# A minibinder against a CRP/FNR family regulator

The starting design was a 63-residue minibinder, modeled with its first helix lying along a CRP/FNR family transcription regulator from Bacillaceae.

Target: MNKLRLLSEISLFEEMPDHKLKEIDMITQMTTVKKGTLIYTPDTPVEVLYFLKQGQVRLYRVNEEGKQFTIDVLVDGNLFGETSSLSLSDDSTYAEAMTDSYICIVKQENMEAFLEDNPATALRLISLLTERLKELQNFSEKMALSDVKH

Starting binder: SAYIESLYQQIETLKKIVKLWQFARSYYKRQGLKDKYNAADGQVNSKKQERADTIVAYEAARQ

The two are predicted to dock like this:
Amino acid sequence: MNKLRLLSEISLFEEMPDHKLKEIDMITQMTTVKKGTLIYTPDTPVEVLYFLKQGQVRLYRVNEEGKQFTIDVLVDGNLFGETSSLSLSDDSTYAEAMTDSYICIVKQENMEAFLEDNPATALRLISLLTERLKELQNFSEKMALSDVKH
Amino acid sequence: SAYIESLYQQIETLKKIVKLWQFARSYYKRQGLKDKYNAADGQVNSKKQERADTIVAYEAARQ
Repeated sequence: MNKLRLLSEISLFEEMPDHKLKEIDMITQMTTVKKGTLIYTPDTPVEVLYFLKQGQVRLYRVNEEGKQFTIDVLVDGNLFGETSSLSLSDDSTYAEAMTDSYICIVKQENMEAFLEDNPATALRLISLLTERLKELQNFSEKMALSDVKH
Repeated sequence: SAYIESLYQQIETLKKIVKLWQFARSYYKRQGLKDKYNAADGQVNSKKQERADTIVAYEAARQ
């Protein structure tokens, strides 16, 4: 599988010149995970970022009784993961593949070093996260209105 | 609750957005791009305030 072509198909890296794609290629790992795979759990914190190239990933928490509470279902192009500076410091979150999924993995330190000199990539990531932020804000507004009715 | 979890995720997303604007701001400063630096700096400050407001809402909802 041609990793450079796959990387260029990710919206975050869209229109990136070939030498920058090769730079990203040196710091990323692409892999497939099968439906039902736990990508991370609270017991295995890692300093990596994940980019969901294709598939669906569910973020959820488990209460003391073992009951799951879904936080979000991520789709293609979403960023997720646990890093100390770009990530949640949440020690209770699971990430599970809901479909066979194709993900990019990058260590936080390598991504940060790349971003310091690549503002176009930083701006694309801001755009993706802004869309996620809007979705979360719309969700919480709907929840607040539902709580008021009760 | 789902409401509280959404606010938590908003805070974490805003942390990432602030950090990314700080990377862009730093680059524009090193390159001498004054207009882009000023715009990025405004975004850093704006997103920090949005995060602070969301933290207030999150803490209030947890009580």

The helix began near the target's strand residues R61, F69 and I71, followed a helical face including F139, L136, L133 and L129, and reached E116, D117 and P119. All structures and binding outcomes here were computed, and none was measured.

## Edges of the binding helix

The first candidate was Y3F/L7N. Binder Y3 lay against target S140, M143 and A144, while L7 grazed S140. Predicted affinity stayed about the same. F3 kept those contacts and N7 remained marginal, suggesting that the tyrosine hydroxyl contributed little.

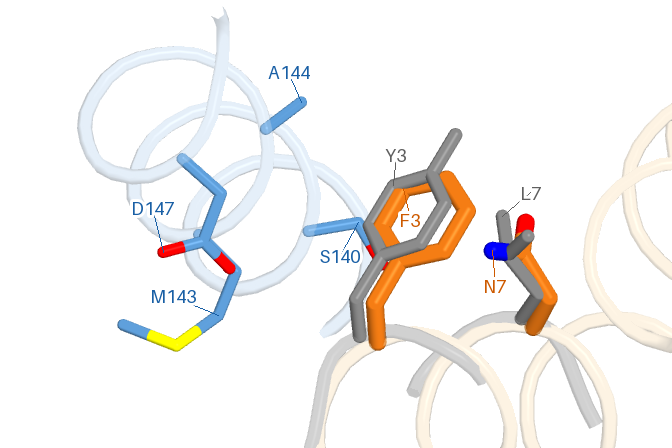
Y3F/L7N beside target S140, M143 and A144, with old side chains gray, new ones orange and target residues blue. In every panel, a dashed line is a polar contact in that particular model; only those that persist from model to model count as bonds in the text.

L7K/Y27N changed the same marginal leucine and a tyrosine resting on target D117 and P119. Modeled affinity held steady. N27 still met P119 and hydrogen-bonded to the target's E116 backbone, perhaps offsetting the bond that binder R30 lost there.

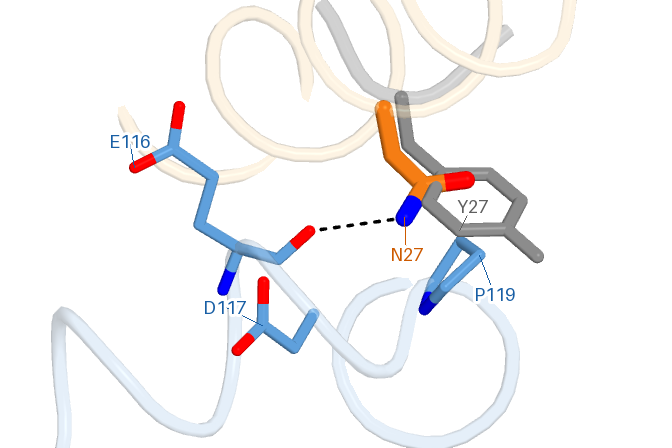
Y27N with target E116, D117 and P119.

In E5H/K19I, the original glutamate touched target F69 and formed a salt bridge with R61, and the lysine touched L86. Predicted binding appeared unaffected. H5 met target I71 instead and I19 had no lasting partner, so the salt bridge seemed dispensable here.

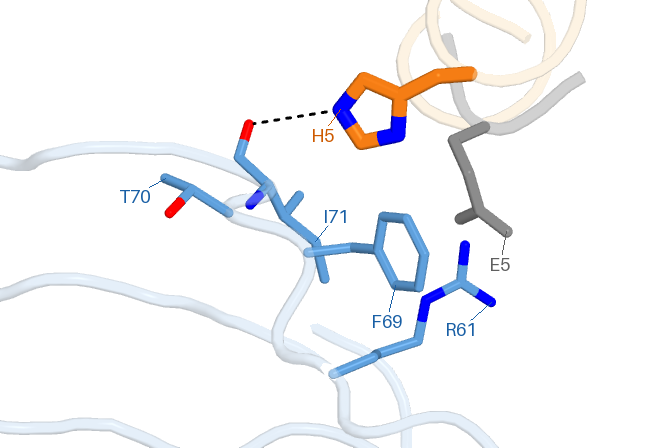
E5H near target R61, F69 and I71.

A2V/E12D replaced an alanine against target F69 and F139 and a glutamate against L88. The binder was expected to be about equally potent. V2 traded F69 for M143, and the shorter D12 hardly reached L88. None of these four candidates was kept.

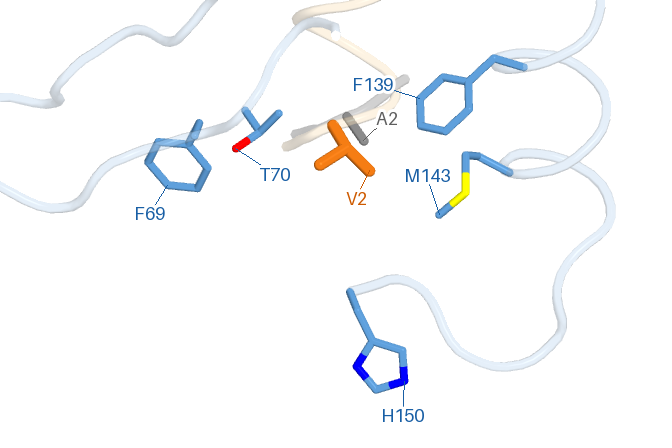
A2V among target F69, F139 and M143.

## The hydrophobic face and its flanks

S6W/L20T came next. Binder S6 touched target F139 and S140 and hydrogen-bonded to the L136 backbone, while L20 contacted L115, A122, L125 and I126. The modeled interface became stronger, making this the best design so far. W6 lay against target F69, L136 and F139, and T20 gave up L115. The large ring plausibly buried more nonpolar surface, although the pairing left individual credit uncertain.

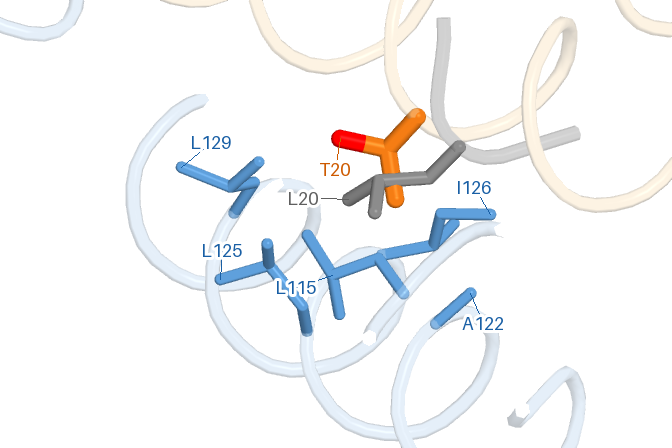
L20T with target L115, A122, L125 and I126.

On that new background, Q9N/K16N shortened a glutamine touching target I71 and L136 and a lysine touching L129. Predicted affinity fell sharply, and the binder could not be placed reliably. Asparagine may have been too short and polar for either hydrophobic contact.

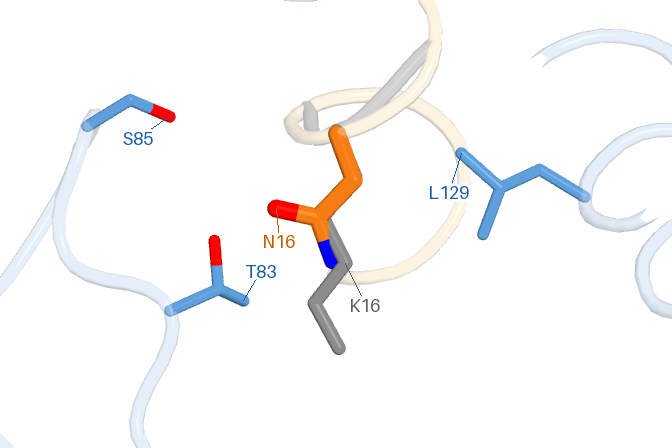
K16N overlaid on the earlier pose, near target T83 and L129.

Y28I/R51K altered a tyrosine against target P119 and a second-helix arginine with no persistent target contact. Computed affinity dropped steeply, leaving no dependable arrangement. Aromatic rings stack well on proline, which isoleucine may have imitated poorly, but an effect on the binder's fold was also possible.

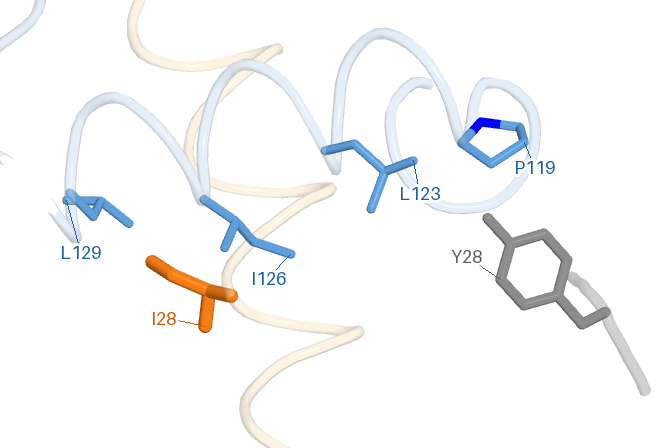
Y28I overlaid on the earlier pose, with target P119 and L123.

In Y8D/K16L, the tyrosine had touched target R61 and hydrogen-bonded to D90, and the lysine had met L129. Modeled binding was severely impaired and its geometry uncertain. Aspartate might have been repelled by D90, while leucine lacked lysine's reach and charge.

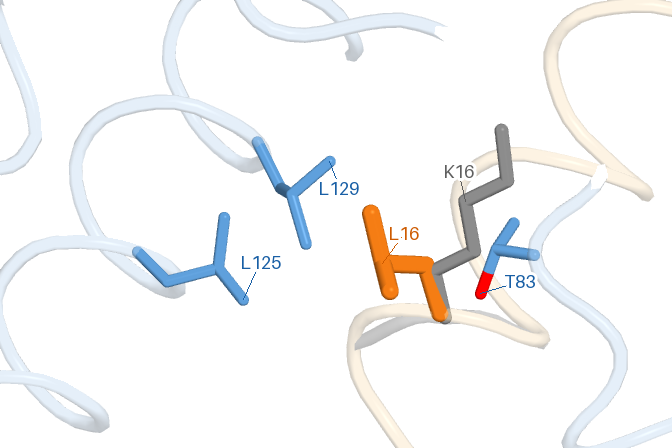
K16L overlaid on the earlier pose, beside target L125 and L129.

W6A/Y28M removed the rings contacting target F69, L136 and F139 at one end and P119 at the other. The binder was predicted to be less potent. A6 reached only F139 and S140, and M28 just brushed P119. Either loss of aromatic surface could have been responsible.

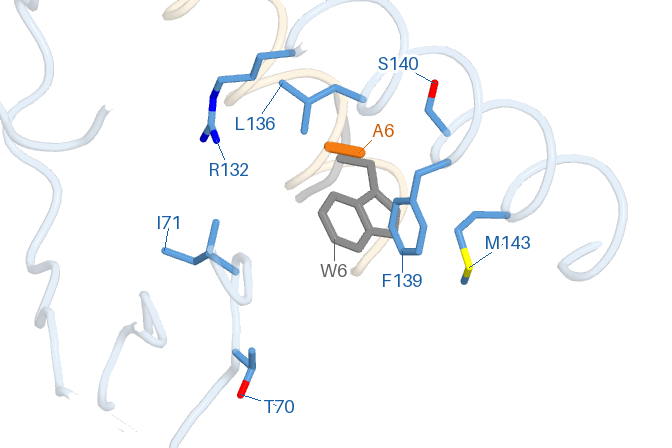
W6A with target I71, L136 and F139.

I17Y/R30K changed an isoleucine on target L129 and L133, and an arginine that bonded to the E116 backbone and formed a salt bridge with D117. The computed interface became much weaker. Y17 lost L129 while hydrogen-bonding to the target's K134 backbone, and K30 lost both polar links. Tyrosine may have fitted badly, and lysine apparently could not reproduce arginine's bonding.

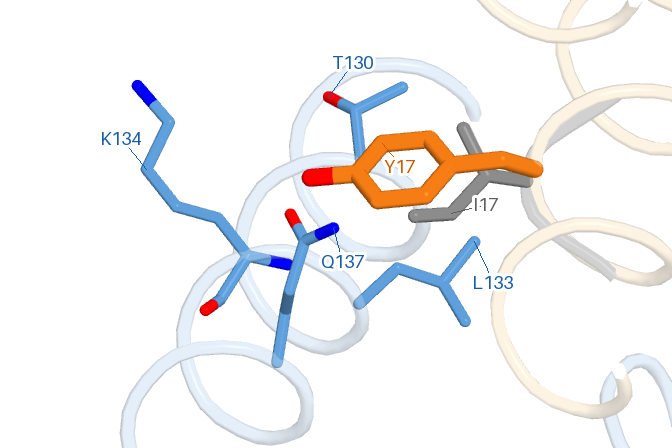
I17Y near target L133 and K134, with the old binder overlaid on the new pose.

Y8D/Q9F replaced the residues touching target R61 and D90, and I71 and L136, respectively. Predicted affinity went down. D8 formed a salt bridge with R61, and F9 contacted R61, I71 and L136. However, the binder shifted, E5 lost its own bridge and W6 left target F69, so the new contacts probably came at the expense of existing ones.

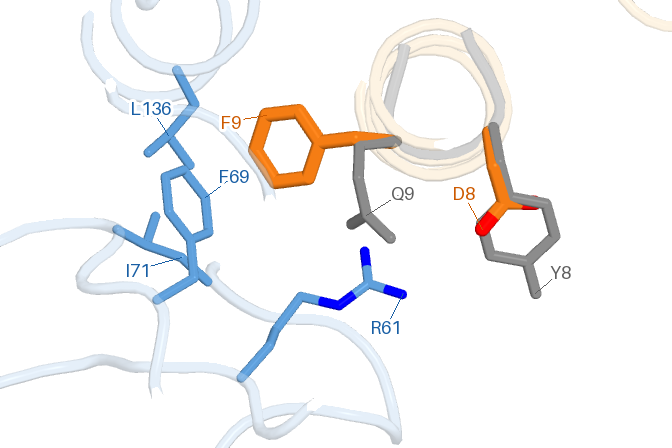
Y8D/Q9F near target R61, I71 and L136, with the old binder overlaid on the new pose.

Y3F/K16R modified the tyrosine on target S140 and M143 and the lysine on L129. Modeled affinity fell greatly, with no trustworthy placement. Y3F had been tolerated in the starting design, so suspicion fell on R16, whose broader tip might not have fitted despite its unchanged charge.

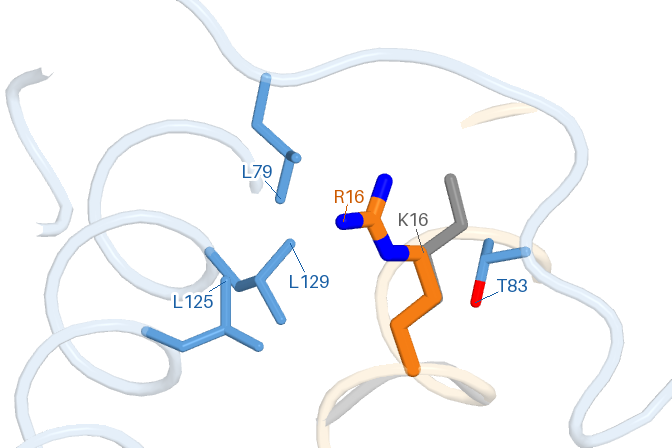
K16R overlaid on the earlier pose, near target T83, L125 and L129.

## Patches toward the ends of the helix

Y8Q/Y28Q exchanged the tyrosines at target R61 and D90 and at P119. Predicted binding was badly impaired, and no convincing complex emerged. Glutamine could offer hydrogen bonds, but probably could not substitute for a broad, rigid ring.

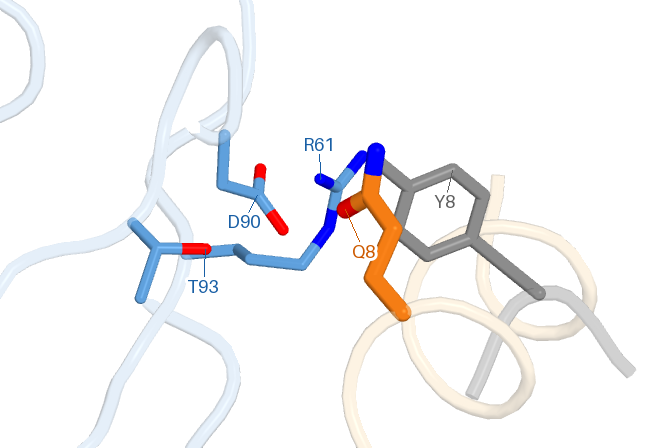
Y8Q overlaid on the earlier pose, with target R61 and D90.

K19H/F23E changed a lysine skimming target S85 and a phenylalanine against E112, L115 and E116. The binder was expected to be far less potent, and its position was unresolved. A likely cost was placing a negative charge beside the target's glutamates while uncovering L115.

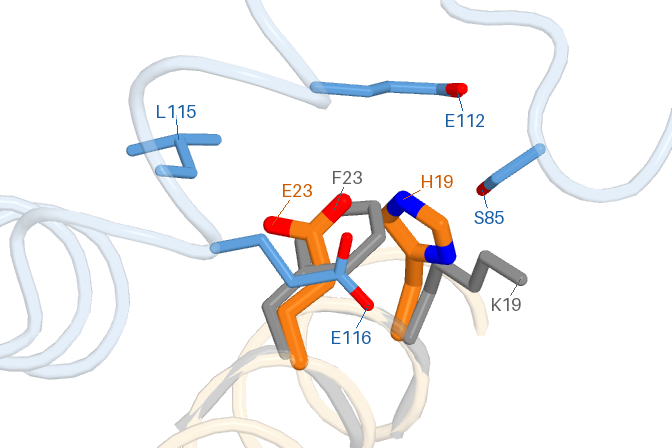
K19H/F23E overlaid on the earlier pose, near target S85, E112, L115 and E116.

E5F/Y27M replaced the glutamate at target R61 and F69 and the tyrosine along E116, D117 and P119. The predicted interface became much weaker, without a reliable pose. Both positions had tolerated polar replacements in the starting design, so the lost contacts alone did not explain this.

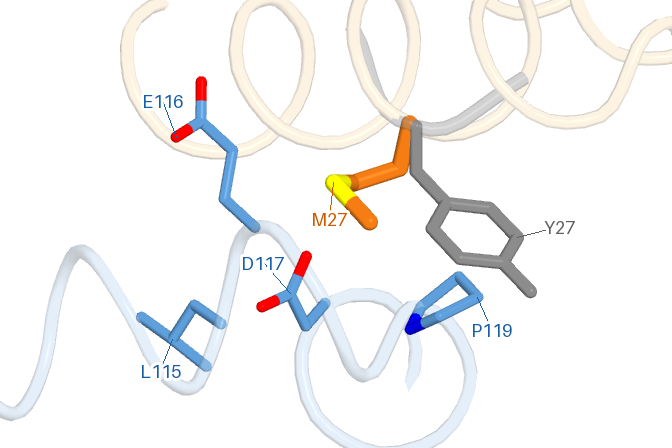
Y27M overlaid on the earlier pose, beside target E116, D117 and P119.

F23A/R30M removed the ring over target E112, L115 and E116 and the arginine linked to E116 and D117. Predicted affinity went down steeply, and the binder's placement was uncertain. Alanine presumably left L115 uncovered, and methionine could not form a salt bridge.

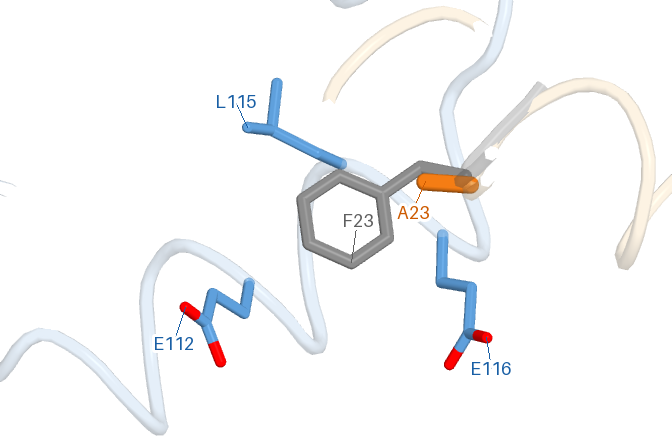
F23A overlaid on the earlier pose, with target E112, L115 and E116.

## Around the target's S140

L7T/Q10I was also made on the S6W/L20T design. Binder L7 grazed target S140, while Q10 touched L133, L136 and Q137 and hydrogen-bonded to S140 and the L136 backbone. Modeled affinity rose, and both mutations were kept. I10 retained the contacts with L133, L136 and Q137, T7 supplied a hydrogen bond to S140, and W6 also reached target I71. The pair may have divided the work well, with a nonpolar side chain facing the leucines and a hydroxyl facing the serine.

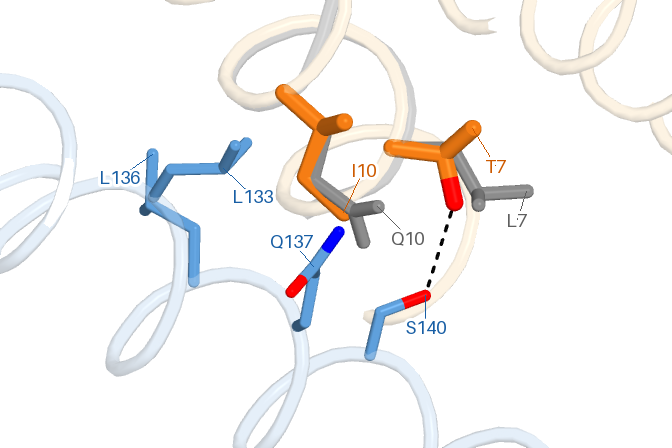
L7T/Q10I with target L133, L136, Q137 and S140.

## The interface as a whole

The best design overall carried S6W/L7T/Q10I/L20T. It was predicted to bind far better than the start, with a confidently modeled interface.

Final binder: SAYIEWTYQIIETLKKIVKTWQFARSYYKRQGLKDKYNAADGQVNSKKQERADTIVAYEAARQ

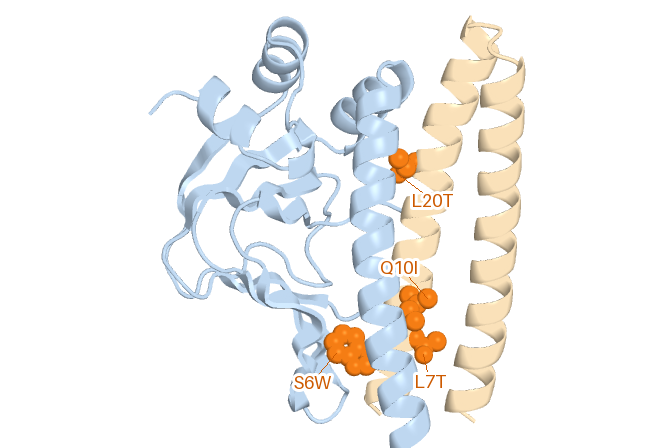
The final complex, with the target pale blue, the binder pale orange and side chains differing from the start as orange spheres.

Because mutations came in pairs, the preferences at single positions remained inferences. The predictions favored a large aromatic at binder position 6 against target F69, I71, L136 and F139, a small hydrogen-bonding residue at 7 for S140, and isoleucine at 10 and 17 along the target's leucines. Threonine sufficed at 20.

They also favored keeping binder Y8 by target R61, K16 by L129, F23 over L115, Y28 on P119 and R30 at E116 and D117. Binder positions 2, 3 and 12 looked more forgiving, at least in the starting design. The changes to avoid, by these predictions, were removing the rings at 6, 8, 23 or 28, putting an acid at 23 or a bulky ring at 17, and assuming that lysine and arginine were interchangeable at 16 or 30.